HspQ is a small heat shock protein, here from a Planctomycetota bacterium, and the sequence used may represent one domain of it. The site lay across several of its strands and the adjoining loops and short helices, presenting aromatic, aliphatic and acidic side chains. The binder was a helical minibinder of 79 residues.

Target sequence: MEEKFKYTVGQLVEHQRYSYRGVVVSRDSSCQASSEWYEGNLTQPAREQPWYHVLVHGGDHSTYVAEENLREDTGGEQVIHPLAATFFMYFTEGRYTPREGASFPGAEG

Starting binder sequence: RTLTEVQIAYLFFRATVFLTYHNPAGATDETLIDVMFRKIHKDIVKDYGFSPAEASEIVAKLRGDKERVDRNIEFLKMN

Predicted starting complex, target first:
């Protein structure tokens, strides 16, 4: 059964609450964050939806974001982030293409 | 020898992903910073071939970069 994700790796997204945008580098079908992290945030979006790791434009940091808090970034411009070239090959038509063999560290640390 | 800016960004990225999945109970920002740099120290030794003493010197310098540290802690919480 194919899982339903609204966004893909390499897609530009914008956070609906915290005026930032970025590029998706990984996605989980449900929240994989610890209960401590989840309960420690200001909001607790449902865990039973897709969650995305996002490289934040204009910085060198990343976020882990529920699907309901994202929207498509229709501006279509590249993100400025030192890790963009680590995860992606090139940017065309408003989207990044993931590098073959690039791996996201995941929960294993 | 020193780490490149990309290597430094990657170390912070891995540490913040680690904290997302393994956040300690009742953590203050100070505790989160300590866990973050313990992870960074381990990764410097494991992945870049530095001795533990060299990694400690690198961590001391990175820990002094308050703006970067504060940004990573702040955005860790922006779900």
């Amino acid at each position: 059964m194919e899982e339903k994700f609204k966004y893909t790796v390499g897609q530009l997204v914008e956070h609906q609450r915290y005026s930032y945008r970025g590029v998706v580098v990984s996605r989980d079908s449900s929240c994989q964050a610890s209960s401590e992290w989840y309960e420690g945030n200001l909001t607790q979006p449902a865990r039973e939806q897709p969650w995305y790791h996002v490289l934040v434009h204009g910085g060198d940091h990343s976020t882990y974001v529920a699907e309901e808090n994202l929207r498509e970034d229709t501006g279509g411009e590249q993100v400025i982030h030192p890790l963009a070239a680590t995860f992606f090959m090139y940017f065309t038509e408003g989207r990044y293409t993931p590098r073959e063999g690039a791996s996201f560290p995941g929960a294993e640390g | 020898r020193t780490l490149t800016e990309v290597q430094i960004a990657y170390l912070f990225f891995r540490a913040t992903v680690f904290l997302t999945y393994h956040n300690p109970a009742g953590a203050t920002d100070e505790t989160l910073i300590d866990v973050m740099f313990r992870k960074i120290h381990k990764d410097i030794v494991k992945d870049y071939g530095f001795s533990p003493a060299e990694a400690s010197e690198i961590v001391a310098k990175l820990r002094g970069d308050k703006e970067r540290v504060d940004r990573n802690i702040e955005f860790l919480k922006m779900n």

All structures and effects on binding described here were computed, and none was measured. Each mutant was built from, and compared with, the incumbent, meaning the best design up to that point. Substitutions always refer to the binder.

## Mutant 1

The first mutant carried Val6Leu + Arg14Asn + Lys39Glu + Arg71Tyr. Val6 had grazed target Pro82, Leu83 and Thr86. Arg14 had rested against target Pro105 and, like Lys39, hydrogen-bonded to the backbone of target Gly109, while Arg71 had formed a salt bridge with target Asp60.

Predicted affinity fell, and the starting design remained the incumbent. Leu6 stayed peripheral, the other new residues found no stable partner, and binder Tyr21 and His22 lost contact with target Ala107. Stripping basic side chains from acidic surroundings probably contributed, although no single substitution could be blamed.

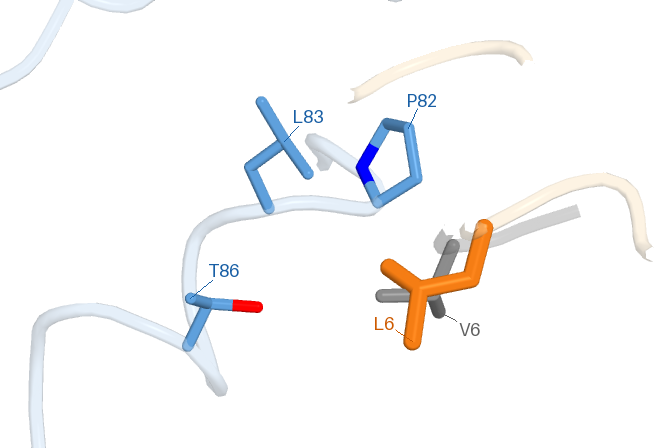
Val6Leu beside target Pro82, Leu83 and Thr86, with the old side chain in gray, the new one in orange and target residues in blue. Throughout, dashed lines are the polar contacts of just the one model drawn; only those that persist from model to model count as bonds in the text.

## Mutant 2

Asn79Pro changed the binder's last residue, which had nestled among target Trp37, Asn41, Pro45 and Trp51 and hydrogen-bonded to Thr43, Ala66 and Asn69.

The mutant was predicted to bind more tightly and became the incumbent. Proline gave up the bonds to Thr43 but kept the rest, and the backbones of binder Phe75 and Met78 gained hydrogen bonds to target Thr63 and His15, respectively. A compact, rigid, nonpolar ring plausibly suited this tryptophan-lined pocket and steadied the end of the chain.

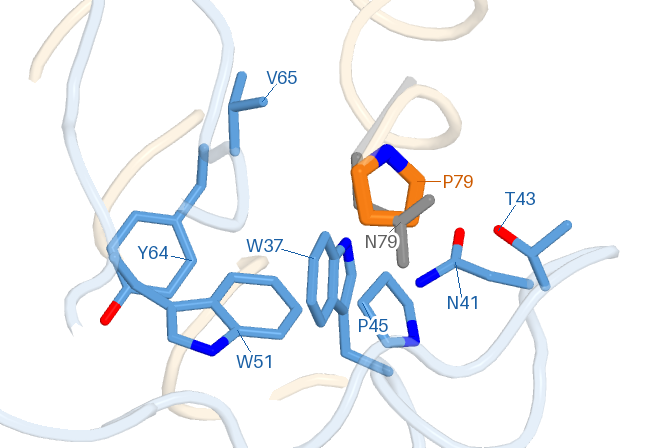
Asn79Pro among target Trp37, Asn41, Thr43, Pro45 and Trp51.

## Mutant 3

Arg38Glu reversed a charge in helix 2, where the arginine had made no lasting contact with the target.

Predicted affinity was essentially unchanged, and the incumbent stood. Glutamate likewise found no partner, suggesting that this position lay outside the interface.

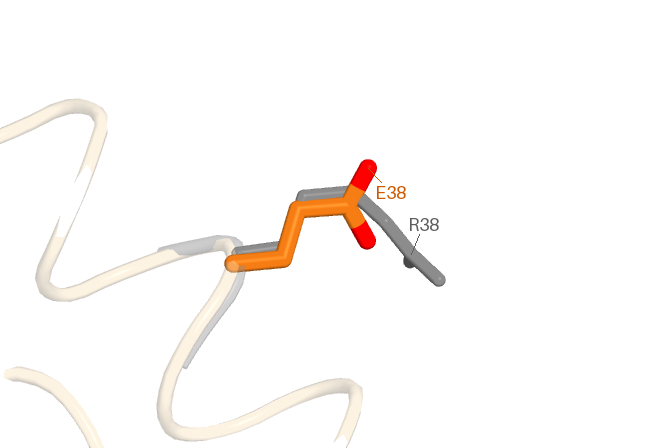
Arg38Glu, with no target residue near enough to be drawn.

## Mutant 4

Arg71Lys + Phe75Met altered helix 4. Arg71 had paired with target Asp60 and leaned on His61, while Phe75 had covered target Tyr20, Val56, His61 and Thr63.

The predicted effect was neutral, so neither substitution was kept. Lys71 touched His61 without forming the salt bridge, and Met75 covered the same patch as phenylalanine but lost the backbone bond to Thr63. Neither that salt bridge nor an aromatic ring at position 75 appeared essential.

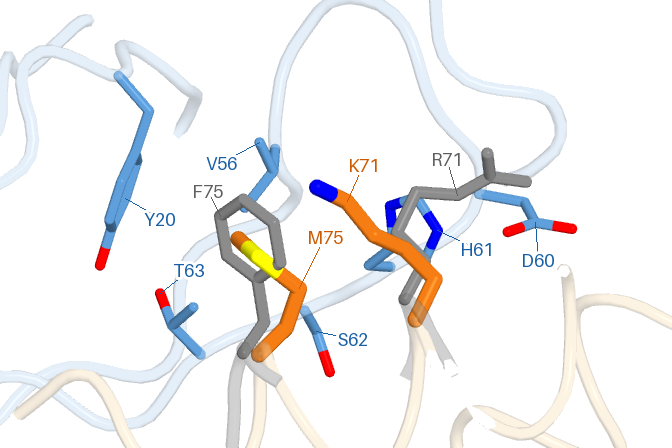
Phe75Met and Arg71Lys near target Tyr20, Val56, Asp60, His61 and Thr63.

## Mutant 5

Arg71Ile + Asn72His replaced neighbors that had both touched target His61, with Arg71 also bridging to Asp60.

The pair was predicted to stabilize the complex and was carried forward. Ile71 retained only the His61 contact, whereas His72 lay against both target residues and hydrogen-bonded to the Asp60 backbone. The imidazole's fuller engagement of this loop may have outweighed the lost salt bridge, but the substitutions were not tested separately.

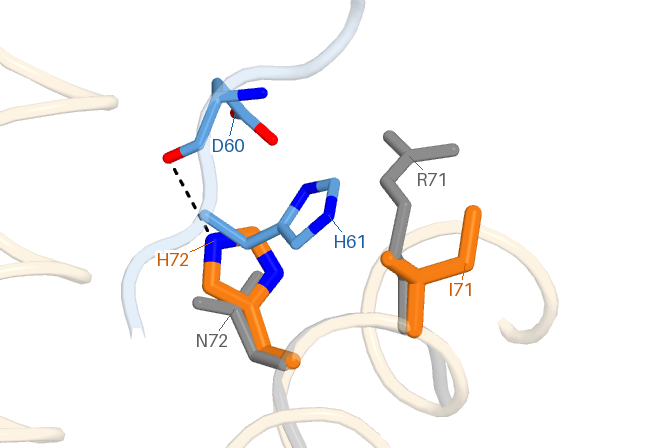
Asn72His and Arg71Ile beside target Asp60 and His61.

## Mutant 6

Next came Asn23Phe + Phe75Gly. Asn23, in the loop after helix 1, had touched target Glu36 and Trp37 and bonded through its backbone to Ser34. Phe75 had lain against target Tyr20, Val56 and His61, with a backbone bond to Thr63.

Predicted affinity rose, making this mutant the incumbent. Phe23 met Glu36 and Trp37, while Gly75 only skimmed the target. Binder Met78 now reached target Thr63 and the Lys77 backbone bonded to target Tyr18, although His72 lost its hydrogen bond. An aromatic ring beside Trp37 may have helped, or removing the ring at position 75 may have let the tail settle; the contacts did not decide between these readings.

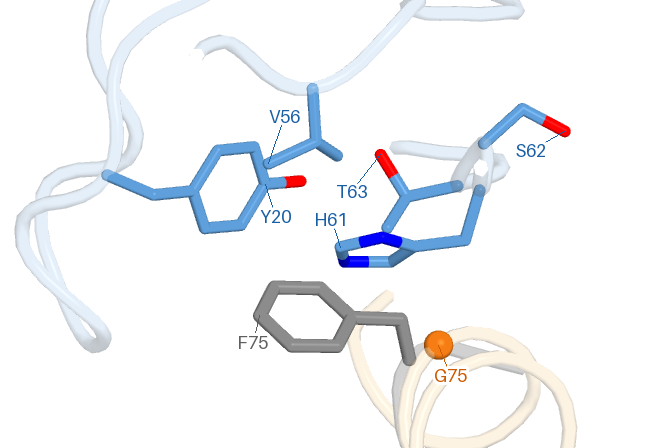
Phe75Gly near target Tyr20, Val56, His61, Ser62 and Thr63.

## Mutant 7

Lys42Ser shortened a helix 2 side chain that had no persistent partner on the target.

No appreciable change in binding was predicted, and lysine was retained. Serine also made no stable contact, so length and charge here probably mattered little.

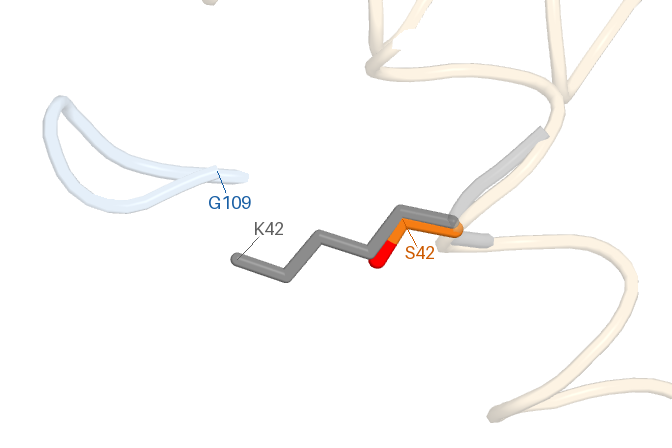
Lys42Ser, with target Gly109 nearby.

## Mutant 8

In Val6Ala + Lys39Arg, the original valine had brushed target Pro82, Leu83 and Thr86, and the lysine had rested against target Gly109.

The mutant was predicted to bind about as well as the incumbent and was not adopted. Ala6 remained marginal, and Arg39 only grazed target Glu108 and Gly109. Binder Tyr10 gained a contact with target Pro105, while His22 lost its bond to target Ala107. These conservative changes at the rim seemed to exchange minor interactions.

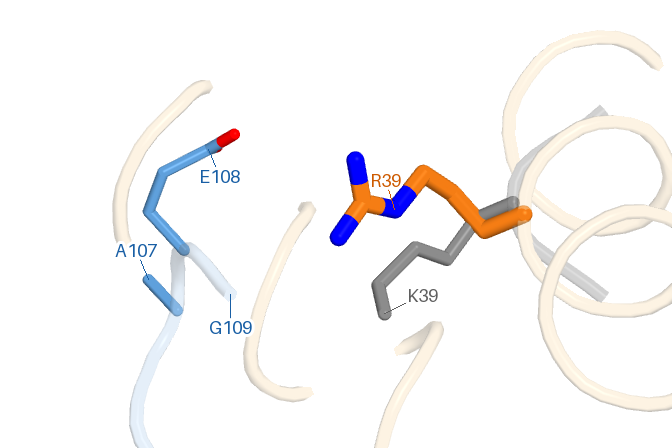
Lys39Arg beside target Ala107, Glu108 and Gly109.

## Mutant 9

This mutant combined Ala9Gly + Phe18His + Phe23Ala + Lys77Asp. Ala9 had sat against target Pro82 and Leu83, Phe18 against Gly109, and Phe23 against Glu36 and Trp37. The Lys77 backbone had bonded to target Tyr18.

The predicted effect was strongly negative, and the mutant was discarded. Gly9 scarcely reached Leu83, His18 disengaged, and Ala23 kept its partners with a much smaller side chain. Asp77 shifted to target Asn41 and Leu42, while binder Pro79 lost contact with Trp37. Reduced nonpolar surface, a helix-weakening glycine and a displaced tail could each have contributed.

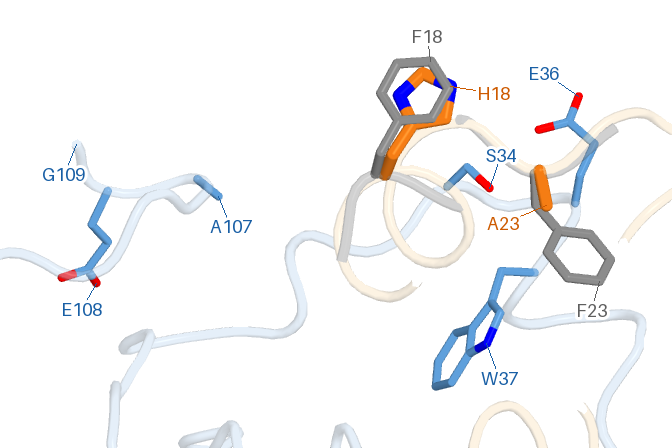
Phe23Ala and Phe18His with target Ser34, Glu36, Trp37 and Ala107 to Gly109.

## Mutant 10

Tyr10His changed a helix 1 residue that had leaned on target Leu83.

Predicted affinity held level, leaving the incumbent in place. Histidine preserved the Leu83 contact, although binder Phe18 slipped off target Gly109. Either ring apparently sufficed at this edge of the hydrophobic patch.

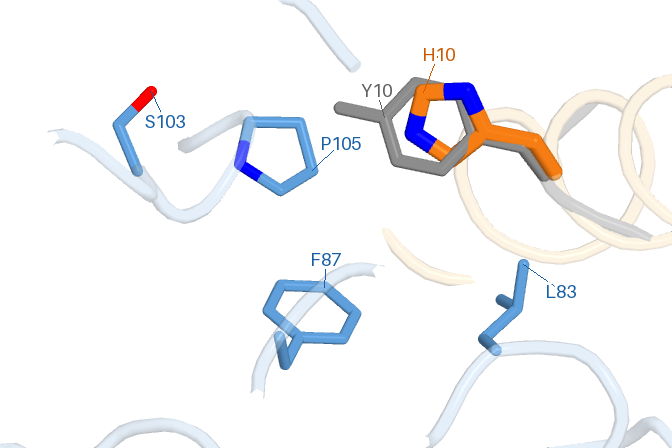
Tyr10His near target Leu83, Phe87, Ser103 and Pro105.

## Mutant 11

Phe13Leu + Thr20Ile + His22Asn + Ile71Arg were introduced together. Phe13 had occupied a hollow formed by target Leu55, Ser62, Leu83, Phe87, Phe104 and Pro105. Thr20 had touched target Ala33, Trp37 and Tyr64 and shared a backbone bond with Ser34. His22 had bonded to the target Ala107 backbone, and Ile71 had touched target His61.

The predicted effect was positive, and all four were carried forward. Leu13 kept the contacts with Leu83, Phe87, Phe104 and Pro105. Ile20 retained threonine's partners and added backbone bonding to Ser34, Asn22 preserved the Ala107 bond, and Arg71 restored the Asp60 salt bridge. Binder Arg14, Val17 and Phe18 also gained contacts with the target's C-terminal loop. Isoleucine plausibly suited its aromatic neighbors, and leucine may have let helix 1 reseat, but individual contributions were unresolved.

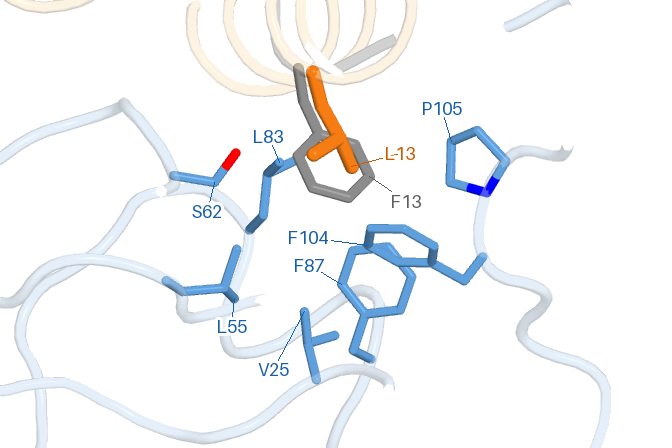
Phe13Leu among target Val25, Leu55, Ser62, Leu83, Phe87, Phe104 and Pro105.

## Mutant 12

Leu13Ala + Phe23Arg replaced a leucine set among target Leu83, Phe87, Phe104 and Pro105, and a phenylalanine lying against target Glu36 and Trp37.

This combination was predicted to destabilize the complex and was dropped. Ala13 reached only Phe104. Arg23 kept the side-chain contacts but formed no salt bridge with Glu36 and lost a backbone bond to Ser34. Binder Arg14, Phe18 and Asn22 also lost contacts with the target's C-terminal loop. An underfilled hydrophobic hollow was a likely cause, though position 23 may have shared responsibility.

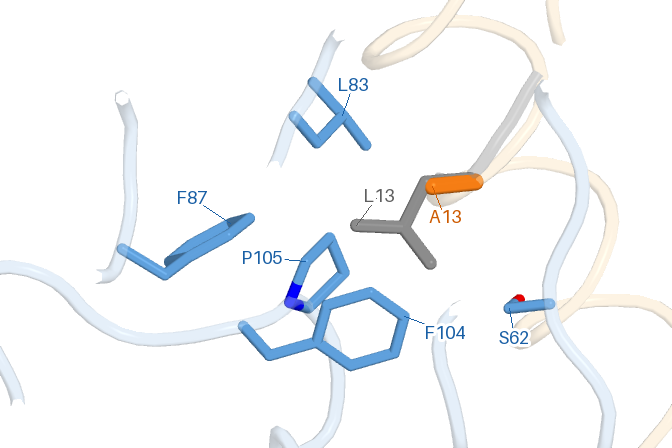
Leu13Ala among target Ser62, Leu83, Phe87, Phe104 and Pro105.

## Mutant 13

Ala9Leu + Pro79Trp enlarged two residues. Ala9 had abutted target Pro82 and Leu83, and Pro79 had sat among target Trp37, Asn41, Pro45 and Trp51, with a backbone bond to Asn69.

Predicted affinity fell sharply, so the incumbent was retained. Leu9 extended to target Asp60, and binder Tyr10 lost its hold on Leu83. Trp79 lay against target Trp37, Gly40 and Asn41 and bonded through its backbone to His15, abandoning Pro45, Trp51 and Asn69. The indole was probably too large for the pocket, and leucine may have crowded helix 1.

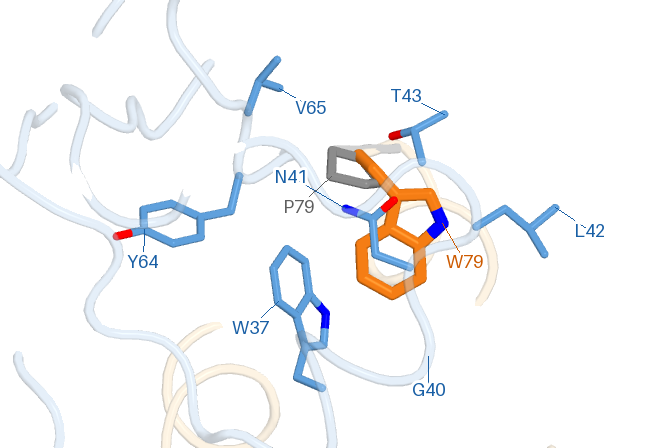
Pro79Trp near target Trp37, Gly40, Asn41, Thr43 and Tyr64.

## Mutant 14

Pro24Val + Arg68Lys changed a loop proline that had lightly touched target Glu36 and a helix 4 arginine that had formed a salt bridge with target Asp60.

The mutant was predicted to bind more weakly and was set aside. Both new residues reproduced the old contacts, so local interactions did not explain the result. Binder Arg14, Val17 and Tyr21 lost contacts with target Gly109, Pro105 and Ala33, respectively, perhaps because a more flexible loop let helix 1 shift.

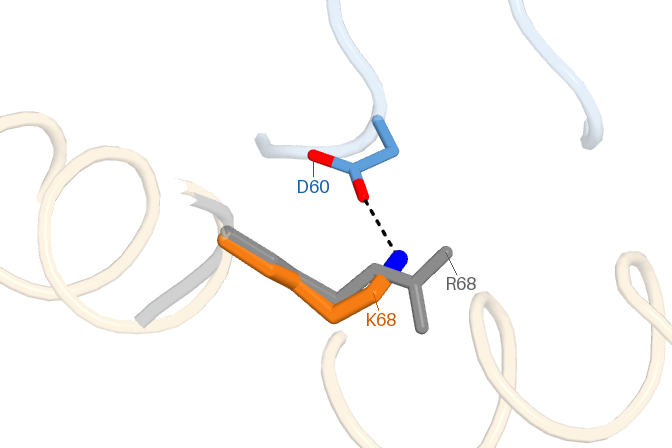
Arg68Lys beside target Asp60.

## Mutant 15

Ala9Ser + Leu13Phe + His72Asn + Pro79Asn restored three starting residues and added a serine. Ala9 had touched target Pro82 and Leu83, and Leu13 had touched Leu83, Phe87, Phe104 and Pro105. His72 had engaged target Asp60 and His61, and Pro79 had filled the pocket by target Trp37, Pro45 and Trp51.

A large drop in affinity was predicted, and nothing was carried forward. Ser9 placed a hydroxyl against alanine's nonpolar partners. Phe13 reached target Val25, Leu55 and Ser62 but left Phe104 and Pro105. Asn72 lost Asp60, and Asn79 bonded to target Thr43 but lost Pro45. The result was consistent with the earlier preference for Pro79, although the other substitutions could also have contributed.

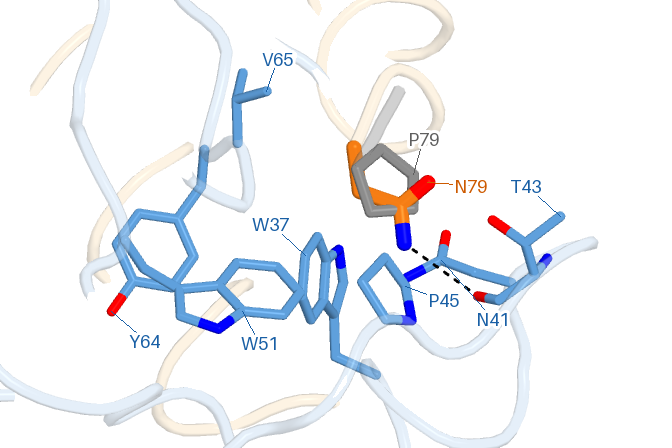
Pro79Asn among target Trp37, Asn41, Thr43, Pro45 and Trp51.

## Mutant 16

Thr16Tyr + Met78Phe placed aromatic rings in helix 1 and the tail. Thr16 had only brushed target Ser62. Met78 had spanned target Tyr18, Tyr20 and Thr63, with a backbone bond to His15.

The predicted effect was negative, and the incumbent stood. Tyr16 hydrogen-bonded to target His53 and to the backbones of Thr63 and Tyr64, but Phe78 retained only Tyr18. Binder Arg14, Val17 and Phe18 lost contacts with the target's C-terminal loop. The new hydrogen bonds apparently failed to offset these losses, and a rigid ring may have fitted position 78 less well than flexible methionine.

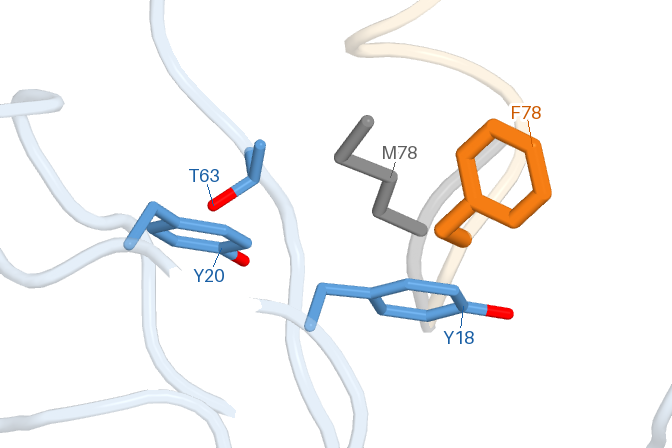
Met78Phe near target Tyr18, Tyr20 and Thr63.

## The best design and the target's preferences

Mutant 11 was the best design overall, with a confidently modelled interface and much higher predicted affinity than the starting binder. It carried Phe13Leu + Thr20Ile + His22Asn + Asn23Phe + Asn72His + Phe75Gly + Asn79Pro, with position 71 returned to arginine.

Final binder sequence: RTLTEVQIAYLFLRATVFLIYNFPAGATDETLIDVMFRKIHKDIVKDYGFSPAEASEIVAKLRGDKERVDRHIEGLKMP

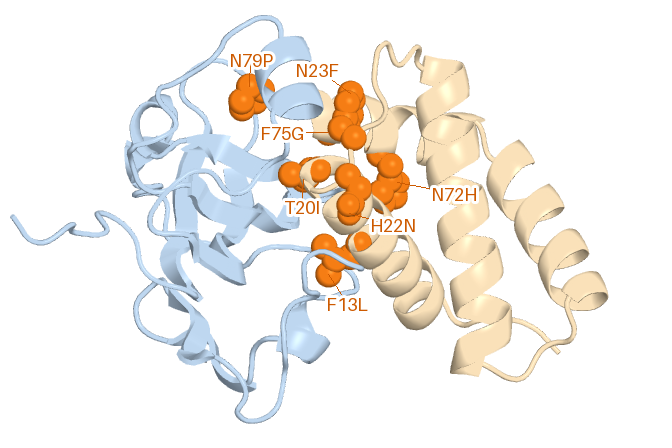
The final complex, with the target in pale blue, the binder in pale orange and side chains that differ from the start as orange spheres.

Along helix 1, the predictions favored a nonpolar face: small Ala9 against target Pro82 and Leu83, medium-sized Leu13 and Val17 against target Phe104 and Pro105, and Ile20 and aromatic Phe23 around target Trp37. Binder Tyr21, never varied, hydrogen-bonded to target His53, while Arg14, Phe18, Asn22 and Lys39 held the target's C-terminal loop. At target Asp60 and His61, the favored arrangement was His72 with basic Arg68 and Arg71, although the salt bridge from position 71 was dispensable. Toward the binder's C-terminus, the predictions favored flexible Met78 across target Tyr18 and Tyr20 and compact Pro79 between target Trp37 and Trp51, with no side chain required at position 75.

Binder positions 38 and 42 tolerated the substitutions tried, as did positions 6 and 10 with conservative ones. The predictions argued against replacing Ala9, Phe23 or Pro24, shrinking position 13 to alanine, putting large rings at positions 16, 78 or 79, and removing several basic residues at once. These cautions came from combined substitutions, so they applied more firmly to the combinations than to any single change.